# Side-chain substitutions in a minibinder against shikimate kinase

The target is shikimate kinase from Psychroflexus.

Target sequence: MKRIVICGYMGVGKTTIGKLVSEKIKIPFFDLDQLITIHESSSVKQIFEAKGEIYFRKLEHEVLSNFLKSNKEFVLSLGGGTPLYYNNSSICFEPNEILSVYLEATLGLLVDRLIVESADRPIISHLATKNDLEDFIRKHLFERHHIYAKAKHKVKVDAKTPNDISNEIINLMS

Starting binder sequence: MTKEEYKAGLKILAKMFKKMKREQKKDLKEHGLPFTKEDEIEFDYQELEMKYDFRRYYERQNQ

Predicted complex (target, then binder):
Amino acid sequence: MKRIVICGYMGVGKTTIGKLVSEKIKIPFFDLDQLITIHESSSVKQIFEAKGEIYFRKLEHEVLSNFLKSNKEFVLSLGGGTPLYYNNSSICFEPNEILSVYLEATLGLLVDRLIVESADRPIISHLATKNDLEDFIRKHLFERHHIYAKAKHKVKVDAKTPNDISNEIINLMS
Amino acid sequence: MTKEEYKAGLKILAKMFKKMKREQKKDLKEHGLPFTKEDEIEFDYQELEMKYDFRRYYERQNQ
Repeated sequence: MKRIVICGYMGVGKTTIGKLVSEKIKIPFFDLDQLITIHESSSVKQIFEAKGEIYFRKLEHEVLSNFLKSNKEFVLSLGGGTPLYYNNSSICFEPNEILSVYLEATLGLLVDRLIVESADRPIISHLATKNDLEDFIRKHLFERHHIYAKAKHKVKVDAKTPNDISNEIINLMS
Repeated sequence: MTKEEYKAGLKILAKMFKKMKREQKKDLKEHGLPFTKEDEIEFDYQELEMKYDFRRYYERQNQ
């Protein structure tokens, strides 16, 4: 039985890599955020506006828990914040029957992918905002890194293609 | 961080998510995989989560 959970910071390519793994091993791909939307029959905006973040995190935990109990074969991509809440990291990363993978990118790679160069407004306040955003991303990543690292396997993404990374994950299955 | 810098940061985050969506579409296409409506919903989710976390970062820095 093949049960794969993928975690990592935004921008590492979890969706592309997860779908490639899914295609190569013929096991369905799921994204937890999409499962939440289907479960609620509500848009992301409606959930947050009507019920707030605390409700969303409880819902996320419930949908995740039920999915793991009800499904025998999957490639599941977690939301960036998912492992931080409730016992989500424990139920995803501790079971021996789940292959859990942390897609790890260096801060430099993430900053380069995430922070958009603007040619429209070359002003001092814009530069200070980019520095603040880089600081936010650094702290945000460091908070998450310790939890992501509880996954059974770590796959570094720097200087690798999505195809290389997907093959590396598949090799961990053997 | 000033309120003006915070507002500018929100605009940069929005551009960041537009870029990520374009890049994911390109990556999926290069590998013969579809970019679905469900994938687009995921980006909306990620953007909302990031904006909430960025607001908390801003609030913690303002004394």

All structures and binding effects described here are inferred by computation, not observed in experiments.

## Both helices against the target's Leu114 to His140

The first mutant combines Met16Ile and Tyr57Ile. In the binder's first helix, Met16 rests against the target's Leu114. In the second, Tyr57 lies against the target's Phe136 and hydrogen-bonds to Asp135 and the backbone of Asp132. With both substitutions in place, the binder is predicted to bind worse. The isoleucines keep the nonpolar contacts, but Tyr57's hydrogen bonds disappear, as do those from the binder's Lys19 to the target's backbone. These losses may explain the decline, though neither substitution is tested alone.

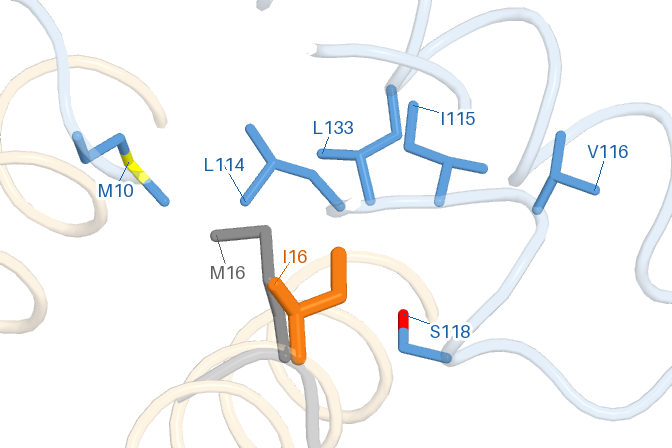
Met16Ile near the target's Leu114, Ile115 and Val116, with the old side chain gray, the new one orange and target residues blue. The close-ups each come from a single predicted structure, whose polar contacts are dashed; a bond that most other predictions lack is treated as absent in the text.

Met50Val changes a second-helix residue that touches the target's Met10 and Phe136. Predicted binding goes up. Valine stays against Phe136 and here trades Met10 for His140. A short, branched side chain may fit this space with less flexibility to lose on binding. This mutant becomes the best design so far.

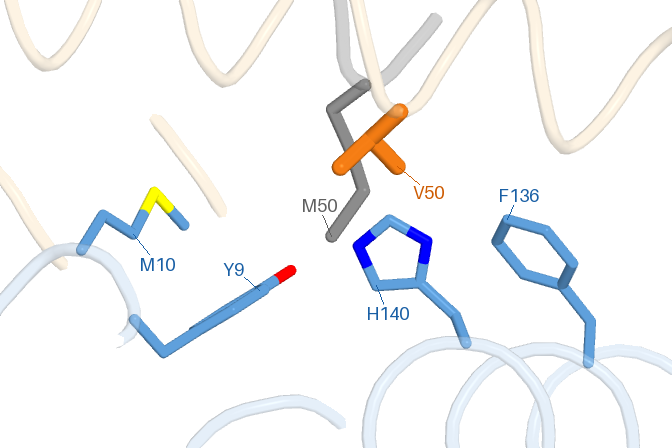
Met50Val with the target's Met10, Phe136 and His140.

## The first helix near the target's Val116 to Leu133

Glu5Ala and Ile12Tyr come together. The binder's Glu5 sits near the like-charged Asp132 of the target, and its Ile12 touches the target's Leu133. With this pair, the modelled hold on the target is about unchanged. Alanine removes the charge, while tyrosine adds contacts with the target's Ile115, Val116 and Thr129 and a hydrogen bond to Val116's backbone. These apparent gains bring no clear benefit, and the pair is dropped.

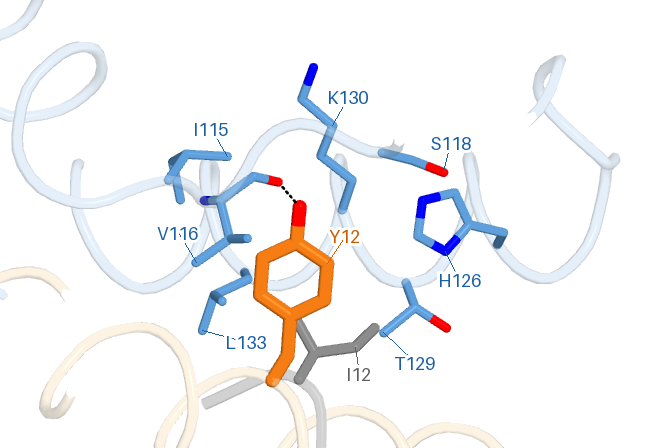
Ile12Tyr among the target's Ile115, Val116, Thr129 and Leu133.

Glu5His alters only the acid beside the target's Asp132. With histidine in place, the binder is expected to bind about as well as the best design so far. The ring merely grazes the target, which suggests that this position is peripheral and its repulsion costs little. Glu5 stays.

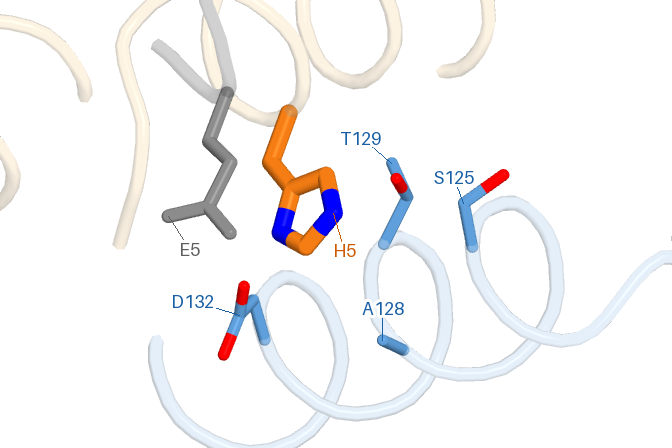
Glu5His near the target's Ser125, Ala128, Thr129 and Asp132.

The next mutant carries Lys15Arg and Phe43Leu. The binder's Lys15 forms a salt bridge with the target's Asp120, and Phe43, on the second helix, touches the target's Met10. Predicted binding stays roughly level. Arginine does not keep the bridge and leucine makes no lasting contact, so neither original interaction seems essential. Neither substitution is kept.

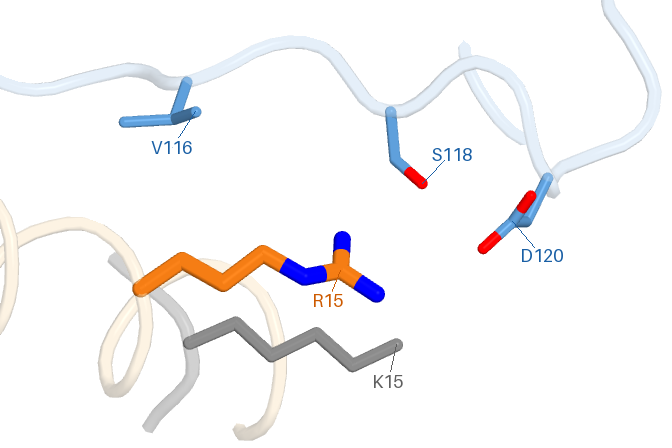
Lys15Arg near the target's Val116, Ser118 and Asp120.

## Around the target's Asp132, Leu133 and Phe136

Phe43Tyr and Phe54Arg replace two rings on the binder's second helix, one touching the target's Met10 and the other its Leu133 and Phe136. With this pair, the predicted hold loosens sharply, and the mutant is discarded. The binder cannot be placed reliably, so its new contacts are unknown. Putting a charge against a hydrophobic patch makes Arg54 a plausible cause, but Tyr43 may contribute.

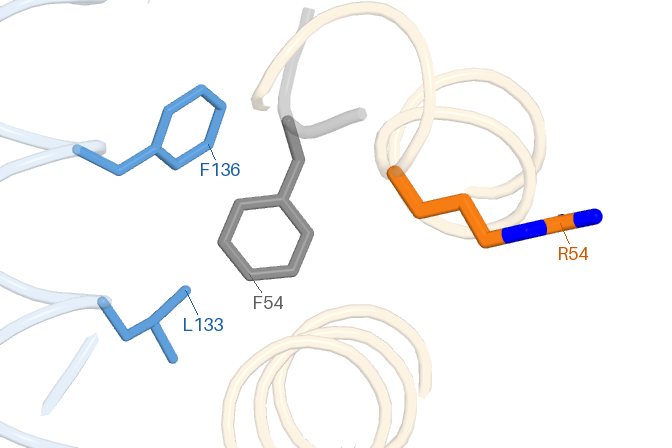
Phe54Arg beside the target's Leu133 and Phe136, with the mutant laid onto the earlier design's pose.

Glu5Asp shortens the binder's acid near the target's Asp132. With aspartate in place, the binder is predicted to bind about the same. It hydrogen-bonds to the target's Thr129 while the like charges remain close. An exposed hydrogen bond competes with water and may be worth little. The substitution is not kept.

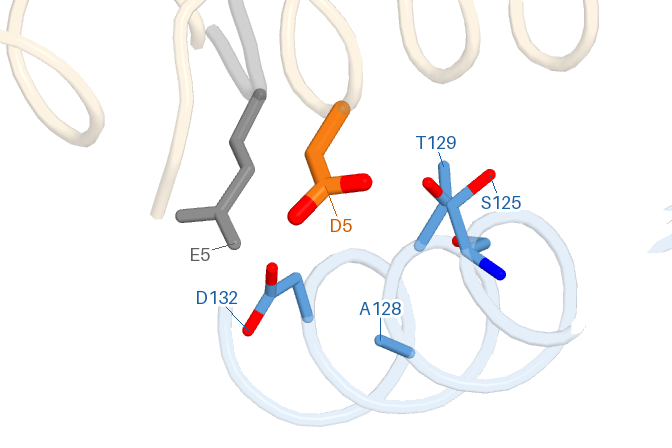
Glu5Asp near the target's Thr129 and Asp132.

## Along the second helix, from the target's Arg144 to Lys19

Ala8Gly is paired with Asp53Phe. The binder's Ala8 only brushes the target's Thr129, whereas its Asp53 touches Phe136, hydrogen-bonds to His140 and forms a salt bridge with Arg144. Predicted binding falls steeply, and the pair is dropped. Phenylalanine lies against the target's Phe136 and His140 but cannot replace either polar bond. That loss is a likely cause, although glycine may also destabilize the first helix.

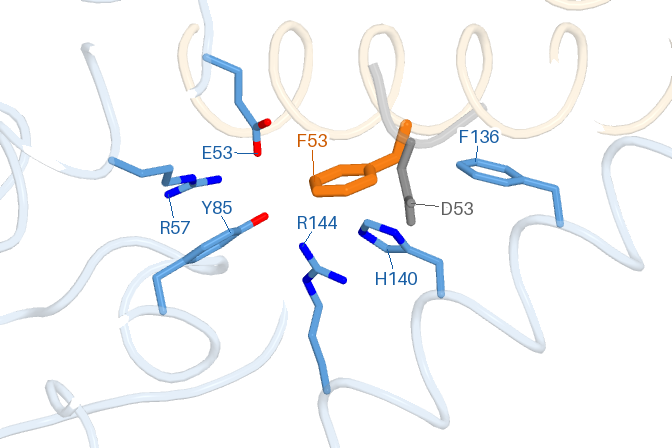
Asp53Phe with the target's Phe136, His140 and Arg144.

Glu38Thr and Phe54Pro change opposite ends of the second helix. The binder's Glu38 forms a salt bridge with the target's Lys19 and touches Asp31 and Gln34, while Phe54 covers the target's Leu133 and Phe136. With these substitutions, the computed hold is far looser, and the mutant is discarded. No dependable binding arrangement emerges. Proline is the likelier cause, since it removes the aromatic ring and tends to break helices.

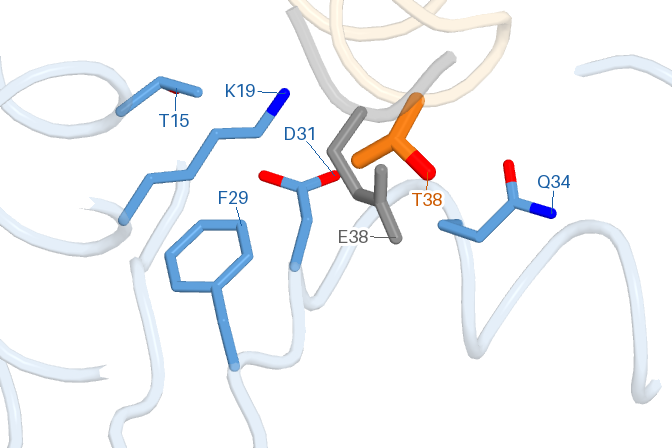
Glu38Thr near the target's Lys19, Asp31 and Gln34.

Met20Ala accompanies Asp53Ile. Met20, on the binder's first helix, touches the target's Met10 and Leu114, and Asp53 bonds to the target's His140 and Arg144. With both in place, the binder is expected to bind far worse. Alanine no longer reaches Leu114, and isoleucine keeps only the Phe136 contact. Lost packing and lost polar bonds could each matter, and neither substitution is kept.

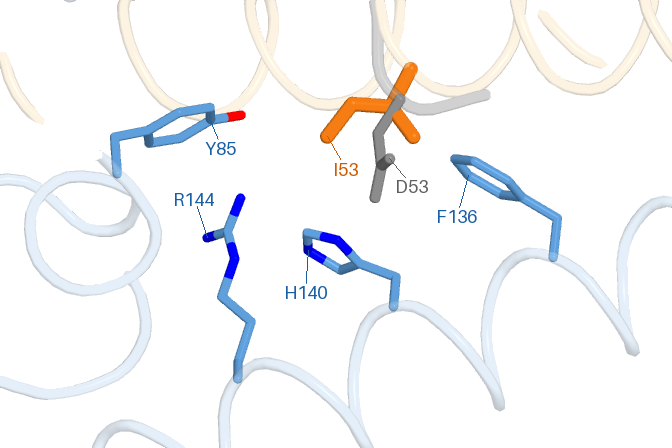
Asp53Ile with the target's Phe136, His140 and Arg144.

Another mutant combines His31Phe with Asp53Asn. The binder's His31 ends the first helix against the target's Pro162, far from Asp53 and its partners His140 and Arg144. Predicted binding goes down, and the pair is dropped. Phe31 adds contacts with the target's Leu20 and Asn163, but Asn53 forms neither the hydrogen bond nor the salt bridge. Because asparagine is shaped much like aspartate, the charge probably matters, although every replacement of Asp53 comes with a second change.

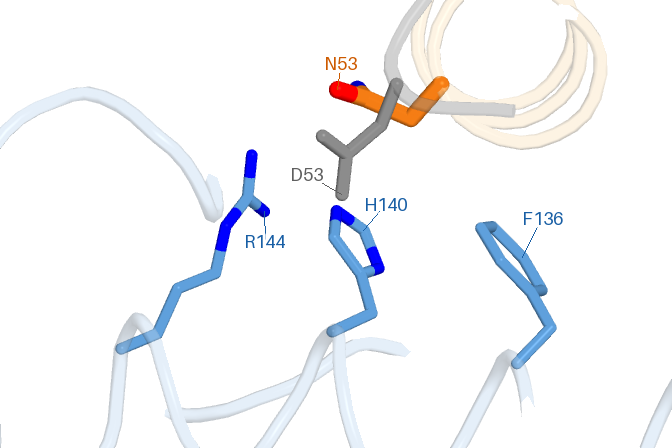
Asp53Asn with the target's Phe136, His140 and Arg144.

## The first helix from the target's Asp132 to Met10

Glu5Ser and Glu38Ala remove two binder acids, one near the target's Asp132 and one paired with its Lys19. With them, the modelled hold is essentially unchanged. Serine hydrogen-bonds to the target's Thr129 and Asp132, while alanine gives up the salt bridge and touches only Gln34. Either the effects cancel or both are small. The pair is not carried forward.

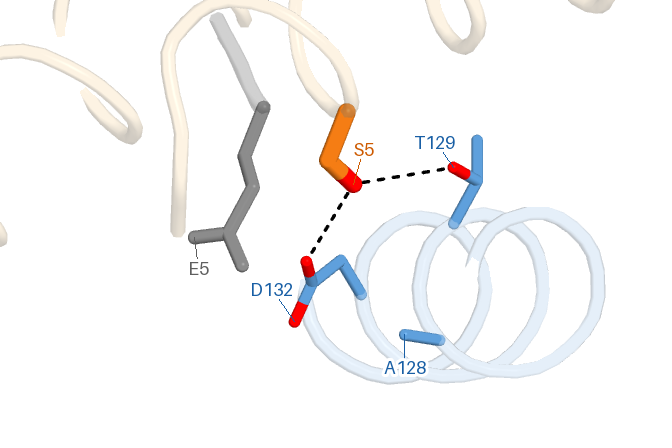
Glu5Ser with the target's Ala128, Thr129 and Asp132.

Met20Lys replaces the binder methionine lying against the target's Met10 and Leu114. With lysine in place, the binder is predicted to bind far worse, so Met20 stays. Lysine loses both contacts and touches the target's Gly11 instead. Its length resembles methionine's, but its charged tip is poorly suited to nonpolar neighbours. Together with the alanine mutant, this suggests that the site needs both reach and hydrophobicity.

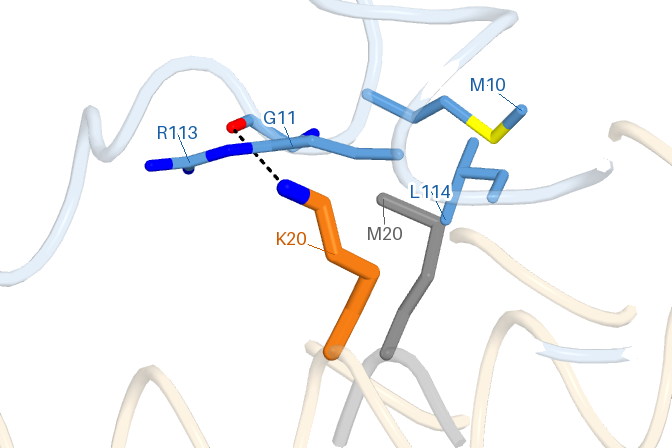
Met20Lys among the target's Met10, Gly11, Arg113 and Leu114.

Glu5Gln neutralizes the binder's acid beside the target's Asp132 without changing its length. Predicted binding stays about where it was, and Glu5 is retained. Glutamine only skims the target. Its similarity to the alanine, histidine, aspartate and serine mutants supports the view that this position contributes little.

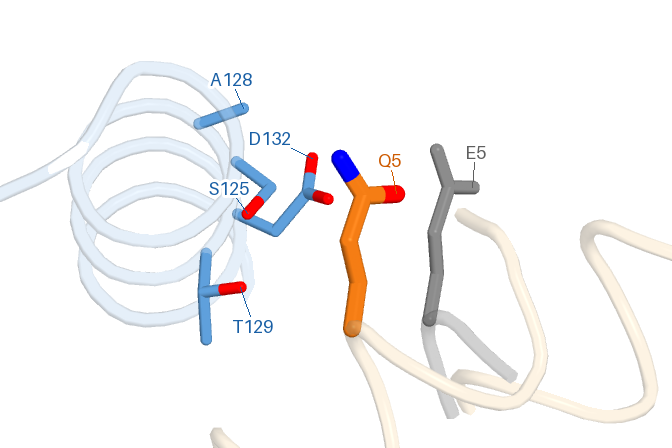
Glu5Gln near the target's Ser125, Ala128, Thr129 and Asp132.

## The target's Val44 and Phe56 pocket and its Gly13 to Thr16 segment

Tyr45Met and Arg56Lys both lie on the binder's second helix. Tyr45 touches the target's Asp33, Val44, Phe56 and Gly79 to Gly81, hydrogen-bonding to Arg57, Glu60 and the backbone of Gly81 and Thr82. The binder's Arg56 forms a salt bridge with the target's Glu53. With this pair, the predicted hold is about unchanged. Lysine preserves the bridge, while methionine loses the hydrogen bonds and glycine contacts but reaches the target's Phe48. Nonpolar packing may compensate, especially as burying a hydroxyl has its own cost. The pair is not kept.

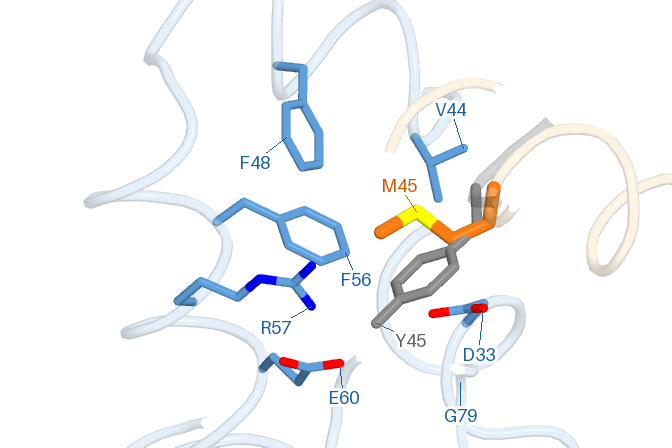
Tyr45Met among the target's Asp33, Val44, Phe48, Phe56, Arg57 and Glu60.

Tyr45Met appears again, now with Gln24Glu. Tyr45 occupies the same pocket, and Gln24, on the binder's first helix, has only slight contact with the target's Gly11, Gly13 and Thr16. With both in place, the binder is expected to bind better. Met45 makes the same contacts as before. Glu24 settles against the target's Gly13 and Thr15 and hydrogen-bonds to both the backbone and side chain of Thr16.

Backbone amides at the start of a helix, as here on the target, often attract a negative group. Since the other Met45 mutant is about neutral, Glu24 is the likelier source of the gain, though it is not tested alone. Both substitutions enter the best design so far.

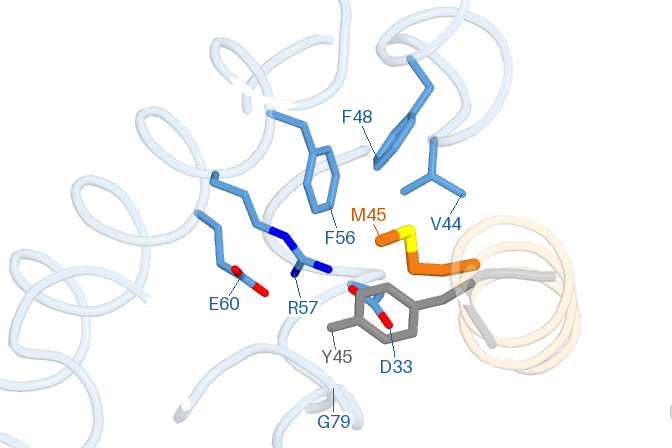
Tyr45Met, here paired with Gln24Glu, among the target's Asp33, Val44, Phe48 and Phe56.

## Around the target's Met10

Phe17Trp enlarges a ring on the binder's first helix that touches the target's Met10. Predicted binding goes down, so Phe17 remains. Tryptophan still touches Met10, but the binder's neighbouring Met16 no longer does. The added bulk may disturb local packing without finding a new partner.

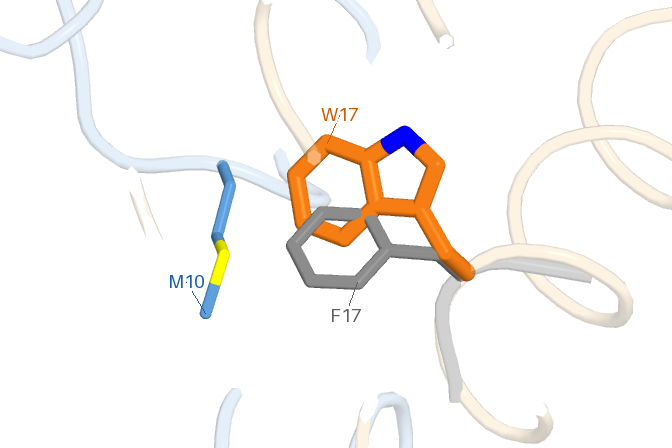
Phe17Trp beside the target's Met10.

Phe17Met is combined with Val50Thr. In the best design so far, both binder residues touch the target's Met10, and Val50 also meets Phe136. With this pair, the modelled hold tightens. The new residues keep the same partners, so the contacts do not explain the gain. Methionine may adapt better than a bulky ring, and threonine preserves valine's compact shape, but their effects cannot be separated. Both are carried forward.

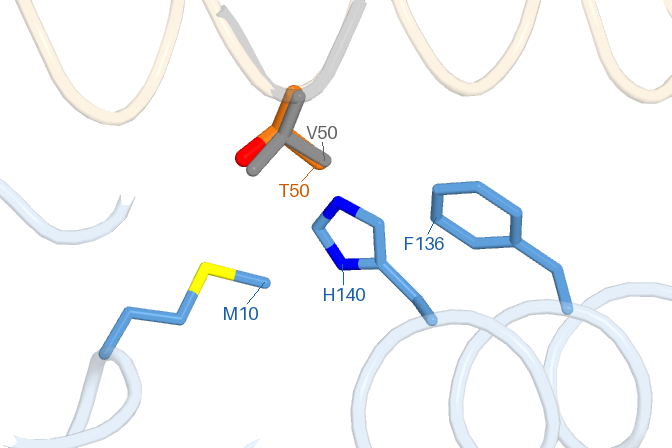
Val50Thr with the target's Met10, Phe136 and His140.

## The connecting loop and the target's Leu133 patch

Leu33His is paired with Phe54Leu. Leu33, in the loop between the binder's helices, lies against the target's Lys19, Leu20 and Glu23, while Phe54 touches the target's Leu133 and Phe136. With both in place, the binder is predicted to bind worse, and the pair is dropped. Histidine sits instead against the target's Thr16, Leu20 and Pro162. Leu54 keeps Phe136 but loses Leu133, as does the binder's Leu13. Thinner coverage of this patch may be responsible, though the loop change could also contribute.

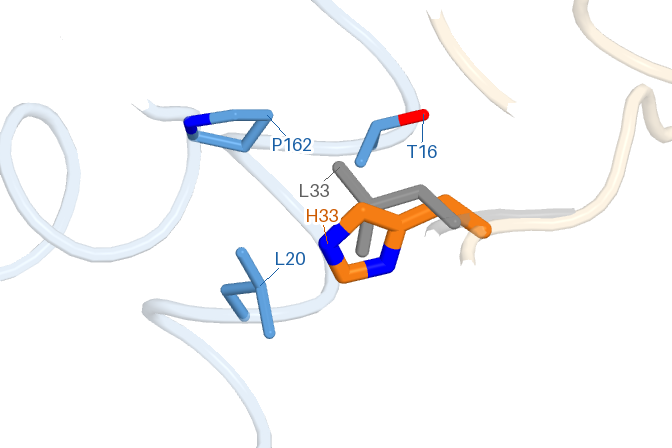
Leu33His near the target's Thr16, Leu20 and Pro162, with the old binder laid onto the new pose.

## What the target wants from a binder

The best design overall carries Phe17Met, Gln24Glu, Tyr45Met and Met50Thr. It has a confidently modelled interface and is predicted to bind far better than the starting design.

Final binder sequence: MTKEEYKAGLKILAKMMKKMKREEKKDLKEHGLPFTKEDEIEFDMQELETKYDFRRYYERQNQ

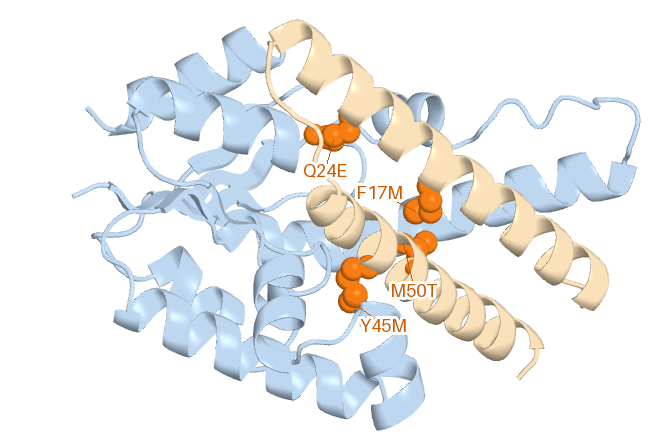
The final complex, with the target pale blue, the binder pale orange and side chains that differ from the start as orange spheres.

The predictions favor well-fitted, largely nonpolar side chains over the target's Met10, Leu114, Leu133 and Phe136. On the binder, that means a long hydrophobic residue at 20, phenylalanine at 54 and a compact, branched residue at 50. Methionine suits 17 alongside Thr50, and can replace tyrosine at 45.

They also favor acids where the target offers matching partners: the binder's Asp53 at His140 and Arg144, and its Glu24 at Thr16. Tyr57, with its hydrogen bonds, appears worth keeping. These preferences rest on paired substitutions and are less certain individually. Binder position 5 is tolerant, and the salt bridges from 15 and 38 seem dispensable.

The predictions argue against a charge at 20 or extra bulk at 17 and, more tentatively, against shortening 20, removing the acid at 53, or putting a charged, smaller or helix-breaking residue at 54. Extra contacts at the edge of the interface do not by themselves improve predicted binding.